A nanobody against an Actinophytocola anti-anti-sigma factor

A tyrosine on a strand near the C-terminus marks the binding site on this anti-anti-sigma factor from Actinophytocola. Hydrophobic residues flank it, and nearby helices carry both acidic and basic side chains. All structures and outcomes here are computed, and none has been measured.

Target: MSRNTRRAVVRRESAHQHFSVLQIHERDDLEKIHPIGEIDLYTAPMLRDAIADTERRQVPNVLVDMSEVPFLALVGVQVLREANERSTDEHRRLALVAPTHPVRRVLTLTEVTDELEIYVTLPNAMSALTRV

Starting nanobody: QVKLEESGGGSVQTGGSLRLTCAASGRTSSVYLMGWFRQAPGKEREFVSGIMLRRGNTGYADSVKGRFTISRDNAKNTVDLQMNSLKPEDTAIYYCAAFNFPAFSTDEDDYDYWGQGTQVTVSS

Modelled complex:
């Protein structure tokens, strides 16, 4: 079985909303998904697609870096919740970096925080996802 | 308000073990992360270990990984730090700390409540 070559950076863009999602190969066993811009009804599918790509490739550790997300709508929270459920069911690990107050507030209000593995900073998350 | 009280400190020889306990009281339902920091003489306070109280996921400083184990007892509102294979460089005042936000952090400035500290001394 051949292994797919993973690129250091894959960018998904929306010209209409100045929104992008970067997929960065951090390690053989860890991929970072880095949305940049607001996550709402129109942009959430891009996040979902990036996560789905990691699931298709069976990436064991996925980190969603929300540090450049100034707004997270409920549809985006649902994308993260469903992705986390699939990861748990498939024995894969999903974690979030949520350093900004607007994102933290939405996650708290929707009570998904008990379901999600959340770190304040990227270094905290990277350390927690250390290869065995 | 949340009050944190440490216990279990003391002196031990190199290679020994100690178990620290932090008991939380007050509005403990607002606490999501409890952890341990330590400060050796002449050094800055540094993160040692933490545990998310609801999820149970843990984190450790590299210097203690594999030797220290953090755990929580929900019934007692306590967090324990089991310290095995102790070394002289583990000598420090150990502080319990609590964070009122449901995210893991190793930055002391994020923690809202602090205990008084307990001394751990590891002799050669």

Numbering runs sequentially along each chain, not by an antibody scheme. At the start, the binder's CDR3 lies along the target's Ile118, Tyr119 and Val120, with binder Phe104 making backbone hydrogen bonds there. From CDR2, binder Arg54 and Arg55 meet the target's acidic stretch from Asp114 to Glu117. Each variant is compared with the template, the best design up to that point.

Variant 1. Changing the binder's CDR3 threonine 106 to histidine ranks worse. The threonine hydrogen-bonds to target Asn124 through both backbone and side chain, whereas the histidine variant has no reliable pose. An imidazole ring may be unable to reproduce the short reach of the hydroxyl.

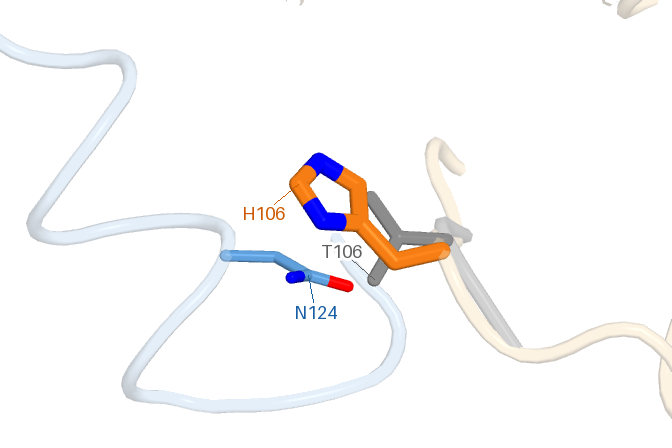
Threonine 106 to histidine beside target Asn124, with the old side chain gray, the new one orange and target residues blue. These views use one predicted model apiece and draw its polar contacts as dashes; the text counts only contacts that most of the models share.

Variant 2. Alanine 103 to leucine and threonine 106 to glutamine, both in CDR3, are together predicted to be very damaging. The alanine rests on target Ile118 and Tyr119, and the threonine bonds to target Asn124. Both replacements are longer and the complex becomes uncertain, but the blame cannot be divided between them.

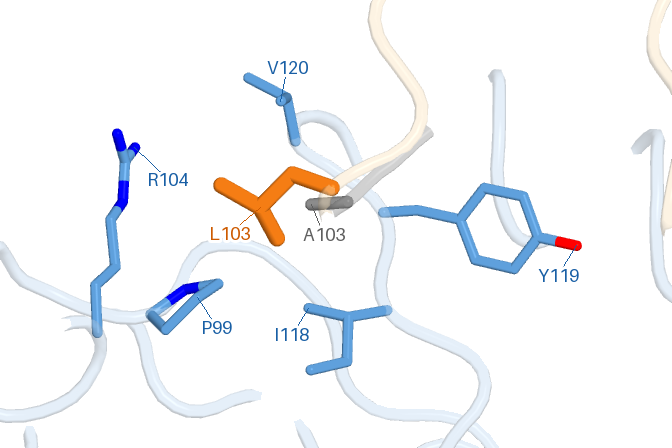
Alanine 103 to leucine, with target Arg104, Ile118, Tyr119 and Val120.

Variant 3. Serine 105 to leucine, in CDR3, ranks far worse. The serine sits against target Val120, seemingly a natural partner for leucine, yet the model finds no dependable placement for this variant. A long side chain may not fit so close to the paired backbones.

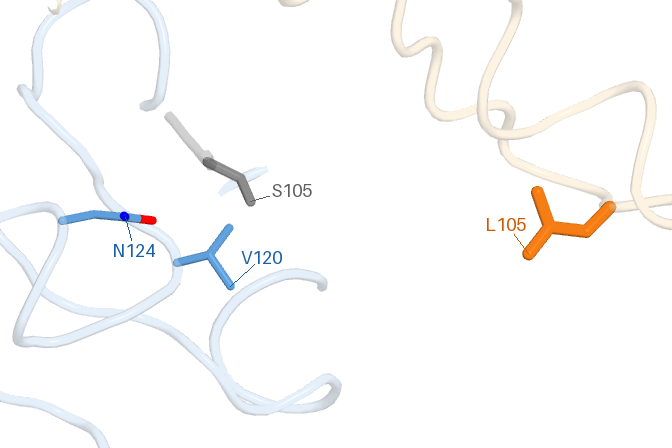
Serine 105 to leucine, laid onto the earlier design's pose, with target Val120 and Asn124.

Variant 4. Proline 102 to valine, in CDR3, is expected to enhance affinity. The proline leans on target Thr113, while the valine reaches Leu107 on a target helix. Its branched hydrocarbon probably suits this nonpolar patch, and removing the ring also frees a backbone NH. This variant becomes the template.

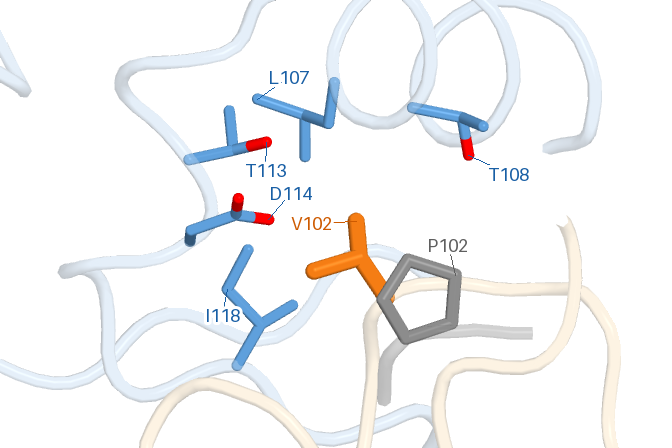
Proline 102 to valine among target Leu107, Thr108, Thr113 and Ile118.

Variant 5. In CDR2, arginine 54 to isoleucine is predicted to weaken binding greatly. The arginine lies against target Asp114 and forms a salt bridge with it. Isoleucine offers that carboxylate neither charge nor a hydrogen-bond donor, which may explain why no convincing pose emerges.

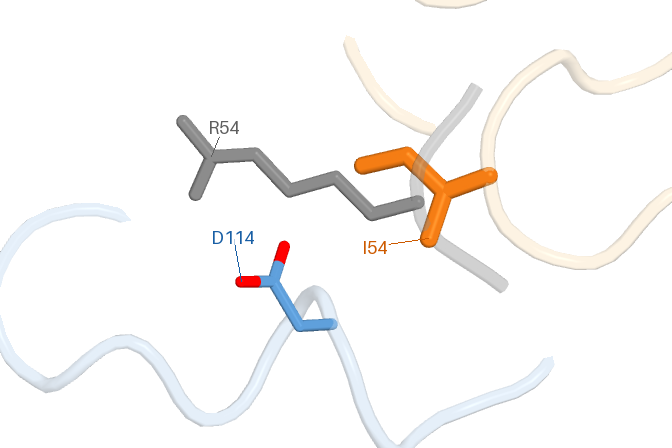
Arginine 54 to isoleucine next to target Asp114.

Variant 6. The CDR1 edit tyrosine 32 to leucine ranks far below the template. The tyrosine contacts target Thr108, and without it the binder's position is uncertain. That modest contact hardly explains so large a loss, so the ring may also support the neighboring loops.

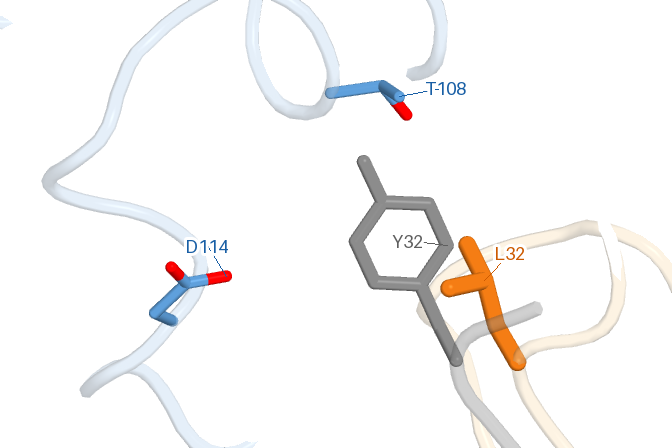
Tyrosine 32 to leucine, with target Thr108 and Asp114.

Variant 7. Alanine 103 to glycine together with serine 105 to threonine is predicted to strengthen binding. The glycine only grazes the target's Ile118 to Val120, and the threonine keeps the contact with Val120. Elsewhere, binder Val102 gains a backbone hydrogen bond to target Thr108, and binder Tyr32 and Arg54 reach target Thr113, although the salt bridge to Asp114 is lost. CDR3 may be settling more closely, but neither edit can be credited alone. Both pass into the template.

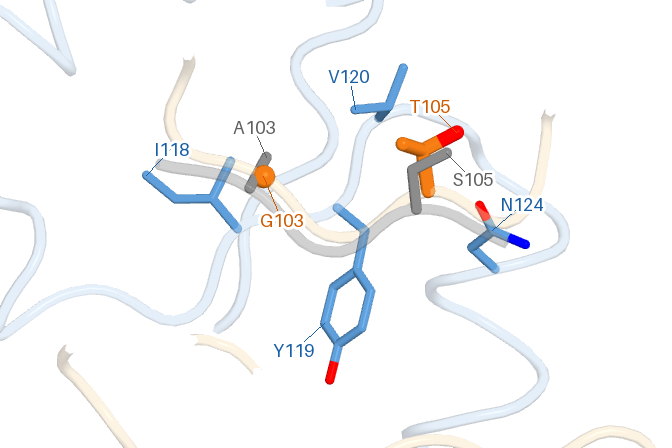
Alanine 103 to glycine and serine 105 to threonine along target Ile118, Tyr119, Val120 and Asn124.

Variant 8. Glycine 103 to valine is expected to reduce affinity sharply. The glycine's light touch on the target strand gives way to an unresolved pose. Since alanine and glycine both fit here, and the variants with leucine or valine do not, the likely constraint is lack of room.

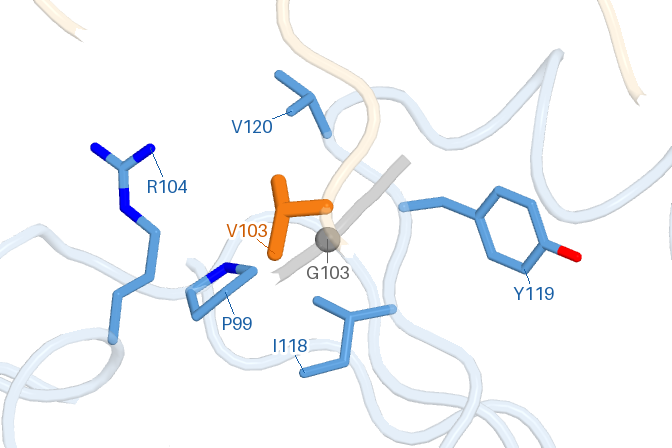
Glycine 103 to valine, with target Arg104, Ile118, Tyr119 and Val120.

Variant 9. Two CDR3 edits, phenylalanine 101 to leucine and threonine 106 to valine, rank far worse together. The phenylalanine covers the target's His101, Arg104 and Arg105, while leucine keeps His101 and trades the arginines for Thr108. Valine has threonine's shape without its hydroxyl, and the hydrogen bond to target Asn124 disappears. The CDR2 contacts also shift, and either edit could be responsible for the loss.

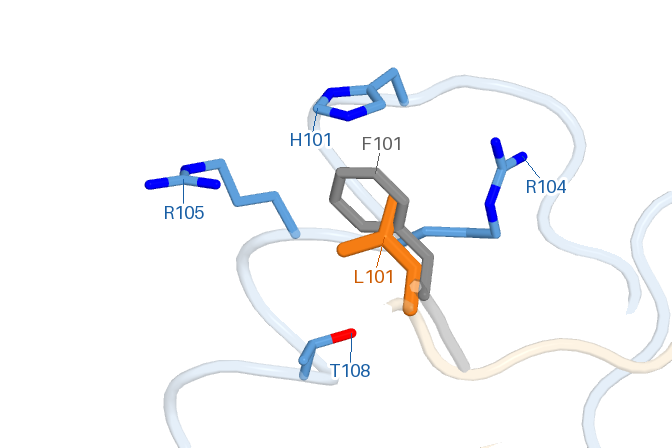
Phenylalanine 101 to leucine near target His101, Arg104, Arg105 and Thr108.

Variant 10. Asparagine 57 to alanine in CDR2, with phenylalanine 101 to tyrosine, is predicted to be tolerated, ranking about level with the template. The asparagine only brushes target Glu117 and Tyr119, and alanine makes no lasting contact. The tyrosine preserves the ring's contacts and adds a hydrogen bond to target His101. With no net gain, neither edit is kept.

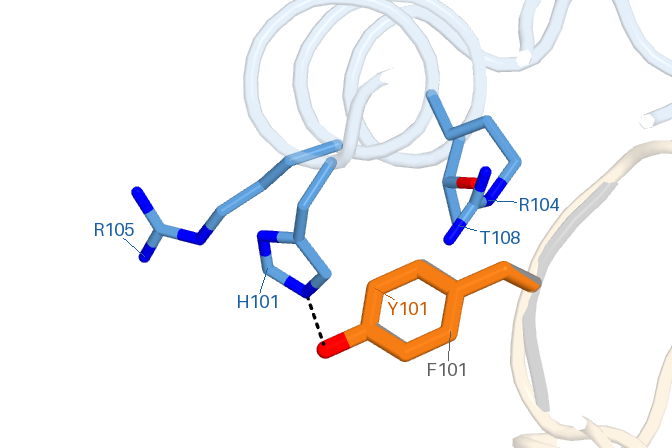
Phenylalanine 101 to tyrosine near target His101, Arg104, Arg105 and Thr108.

Variant 11. Methionine 52 to tyrosine, in CDR2, is predicted to be highly damaging. The methionine scarcely reaches target Ile118, whereas the tyrosine presses on target Thr113. The new contact does not explain the loss, though a rigid ring may fit poorly where a flexible chain can adapt.

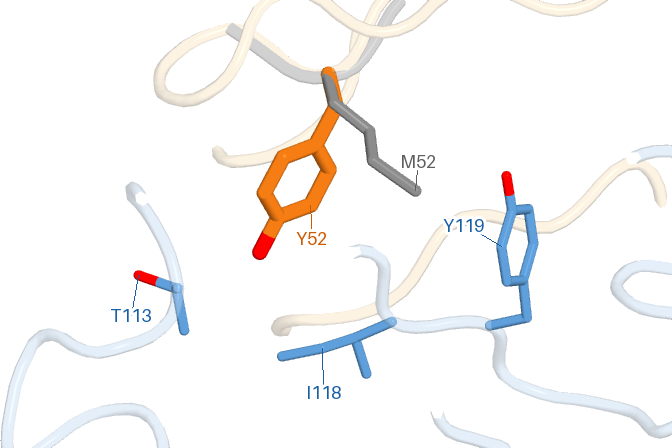
Methionine 52 to tyrosine, with target Thr113, Ile118 and Tyr119.

Variant 12. Combining asparagine 57 to proline with phenylalanine 101 to isoleucine ranks much worse. The proline meets target Tyr119, but the isoleucine retains only Arg104 of the target's basic patch. Binder Phe99 also leaves target Val120, while binder Arg54 regains its salt bridge. Poorer coverage of the patch or a strained CDR2 backbone could be the cause.

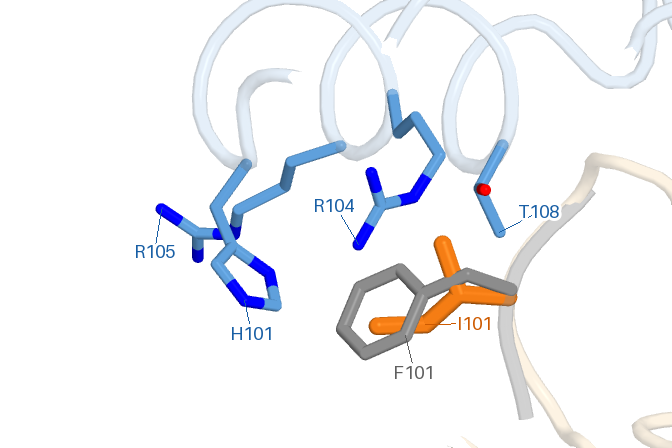
Phenylalanine 101 to isoleucine near target His101, Arg104, Arg105 and Thr108.

Variant 13. Methionine 52 to isoleucine is expected to reduce affinity. Isoleucine makes no persistent target contact, and binder Tyr32 loses target Thr108 and Thr113. Binder Arg54 again bridges to target Asp114, evidently without making up the difference. As both a ring and a branched chain fare worse, methionine's slender flexibility may be what this position needs.

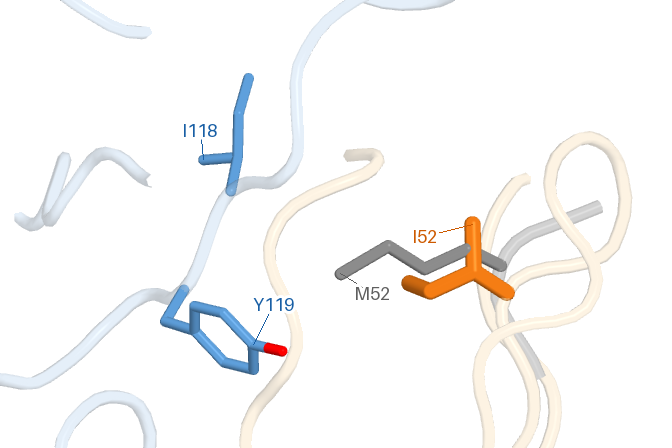
Methionine 52 to isoleucine beside target Ile118 and Tyr119.

Variant 14. Valine 102 to threonine ranks worse. In the template the valine nestles among target Leu107, Thr108, Thr113 and Ile118, and its backbone bonds to Thr108. Threonine keeps only the Thr113 contact. The side chains are nearly the same shape, so the loss suggests that this pocket prefers a methyl to a hydroxyl.

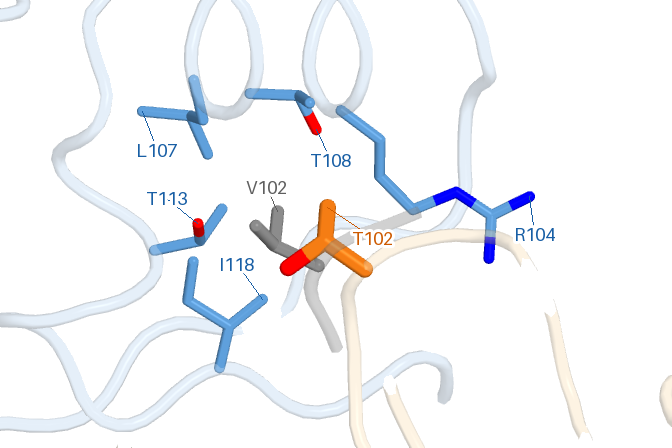
Valine 102 to threonine among target Leu107, Thr108, Thr113 and Ile118.

Variant 15. Phenylalanine 101 to glutamate is predicted to be advantageous. Where the ring simply lies on the target's basic patch, the carboxylate hydrogen-bonds to His101 and forms a salt bridge with Arg104. The tyrosine variant also bonds to His101 with no net gain, so the complementary charge is the likely difference. The glutamate joins the template.

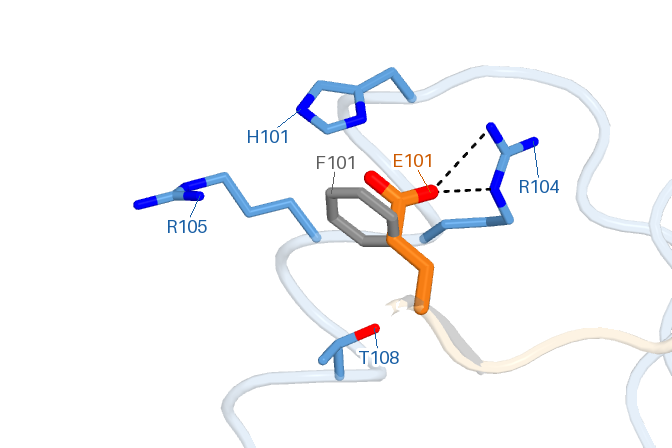
Phenylalanine 101 to glutamate near target His101, Arg104, Arg105 and Thr108.

Variant 16. Reversing a CDR2 charge, arginine 55 to aspartate, is predicted to weaken binding. The arginine runs along the target's Glu115 to Glu117, bonding to the Glu115 backbone and pairing with the Glu117 carboxylate. Aspartate only skims target Asp114 and Leu116, and is probably too short and unsuitably charged for this acidic surface. A new hydrogen bond from binder Asn57 to target Tyr119 does not compensate.

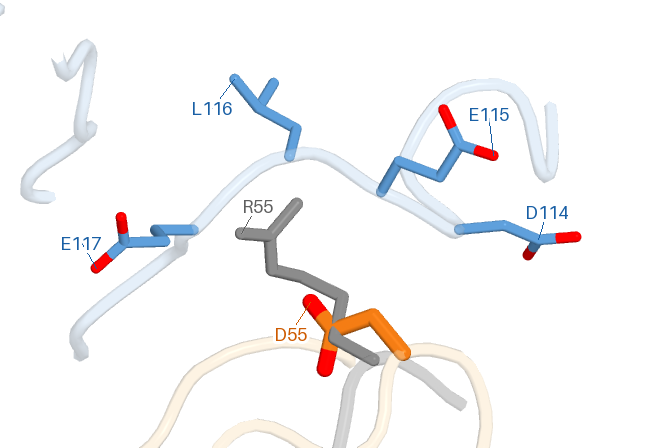
Arginine 55 to aspartate, with target Asp114, Glu115, Leu116 and Glu117.

Variant 17. Asparagine 57 to histidine with threonine 105 to arginine falls far behind the template. The histidine makes fuller contact than asparagine, lying on target Glu117 and Tyr119. The new arginine still touches target Val120 but brings its positive charge close to target Arg104. Repulsion is plausible, though this pair alone cannot establish it.

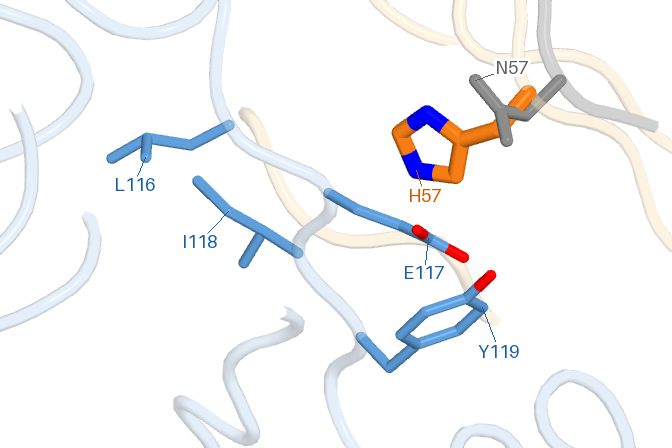
Asparagine 57 to histidine, with target Leu116, Glu117, Ile118 and Tyr119.

Variant 18. On its own, threonine 105 to arginine is expected to reduce affinity greatly. The arginine again approaches target Arg104, binder Thr106 loses its hydrogen bond to target Asn124, and binder Met52 leaves target Tyr119. This edit is thus enough to account for the previous result. Given the earlier outcome with leucine, bulk probably matters as well as charge.

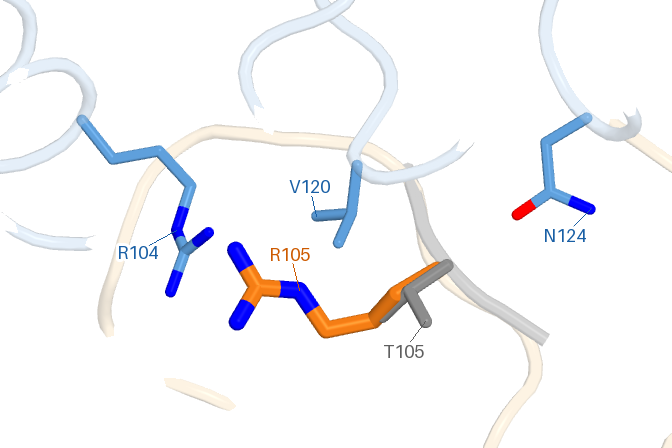
Threonine 105 to arginine, with target Arg104, Val120 and Asn124.

The best design is variant 15, which ranks far above the start and has a confidently predicted interface. It carries phenylalanine 101 to glutamate, proline 102 to valine, alanine 103 to glycine and serine 105 to threonine, all in CDR3.

Final nanobody: QVKLEESGGGSVQTGGSLRLTCAASGRTSSVYLMGWFRQAPGKEREFVSGIMLRRGNTGYADSVKGRFTISRDNAKNTVDLQMNSLKPEDTAIYYCAAFNEVGFTTDEDDYDYWGQGTQVTVSS

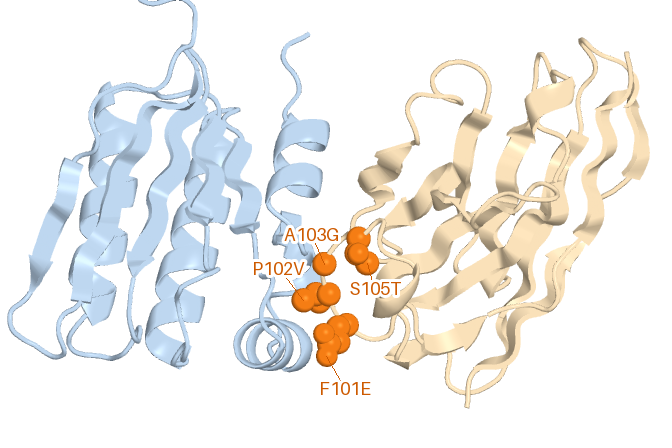
The final complex, with the target pale blue, the binder pale orange and the side chains that differ from the start as orange spheres.

On this target, the predictions favor a CDR3 that lies close along the strand, with binder Phe104 bonding to the backbone of target Ile118 and Val120 and resting on Tyr119. They favor a very small residue at binder position 103, a short one at 105, and threonine at 106 for target Asn124. Binder position 102 does best with nonpolar valine against target Leu107 and Ile118, and position 101 with a carboxylate facing target His101 and Arg104.

Outside CDR3, the models prefer binder Arg54 and Arg55, which in the final complex form salt bridges with target Asp114 and Glu117, along with Tyr32 against target Thr108 and flexible Met52 against target Tyr119. They disfavor bulk at binder positions 103 and 105, a hydroxyl at 102, positive charge near target Arg104, and loss of the arginines that face the acidic stretch.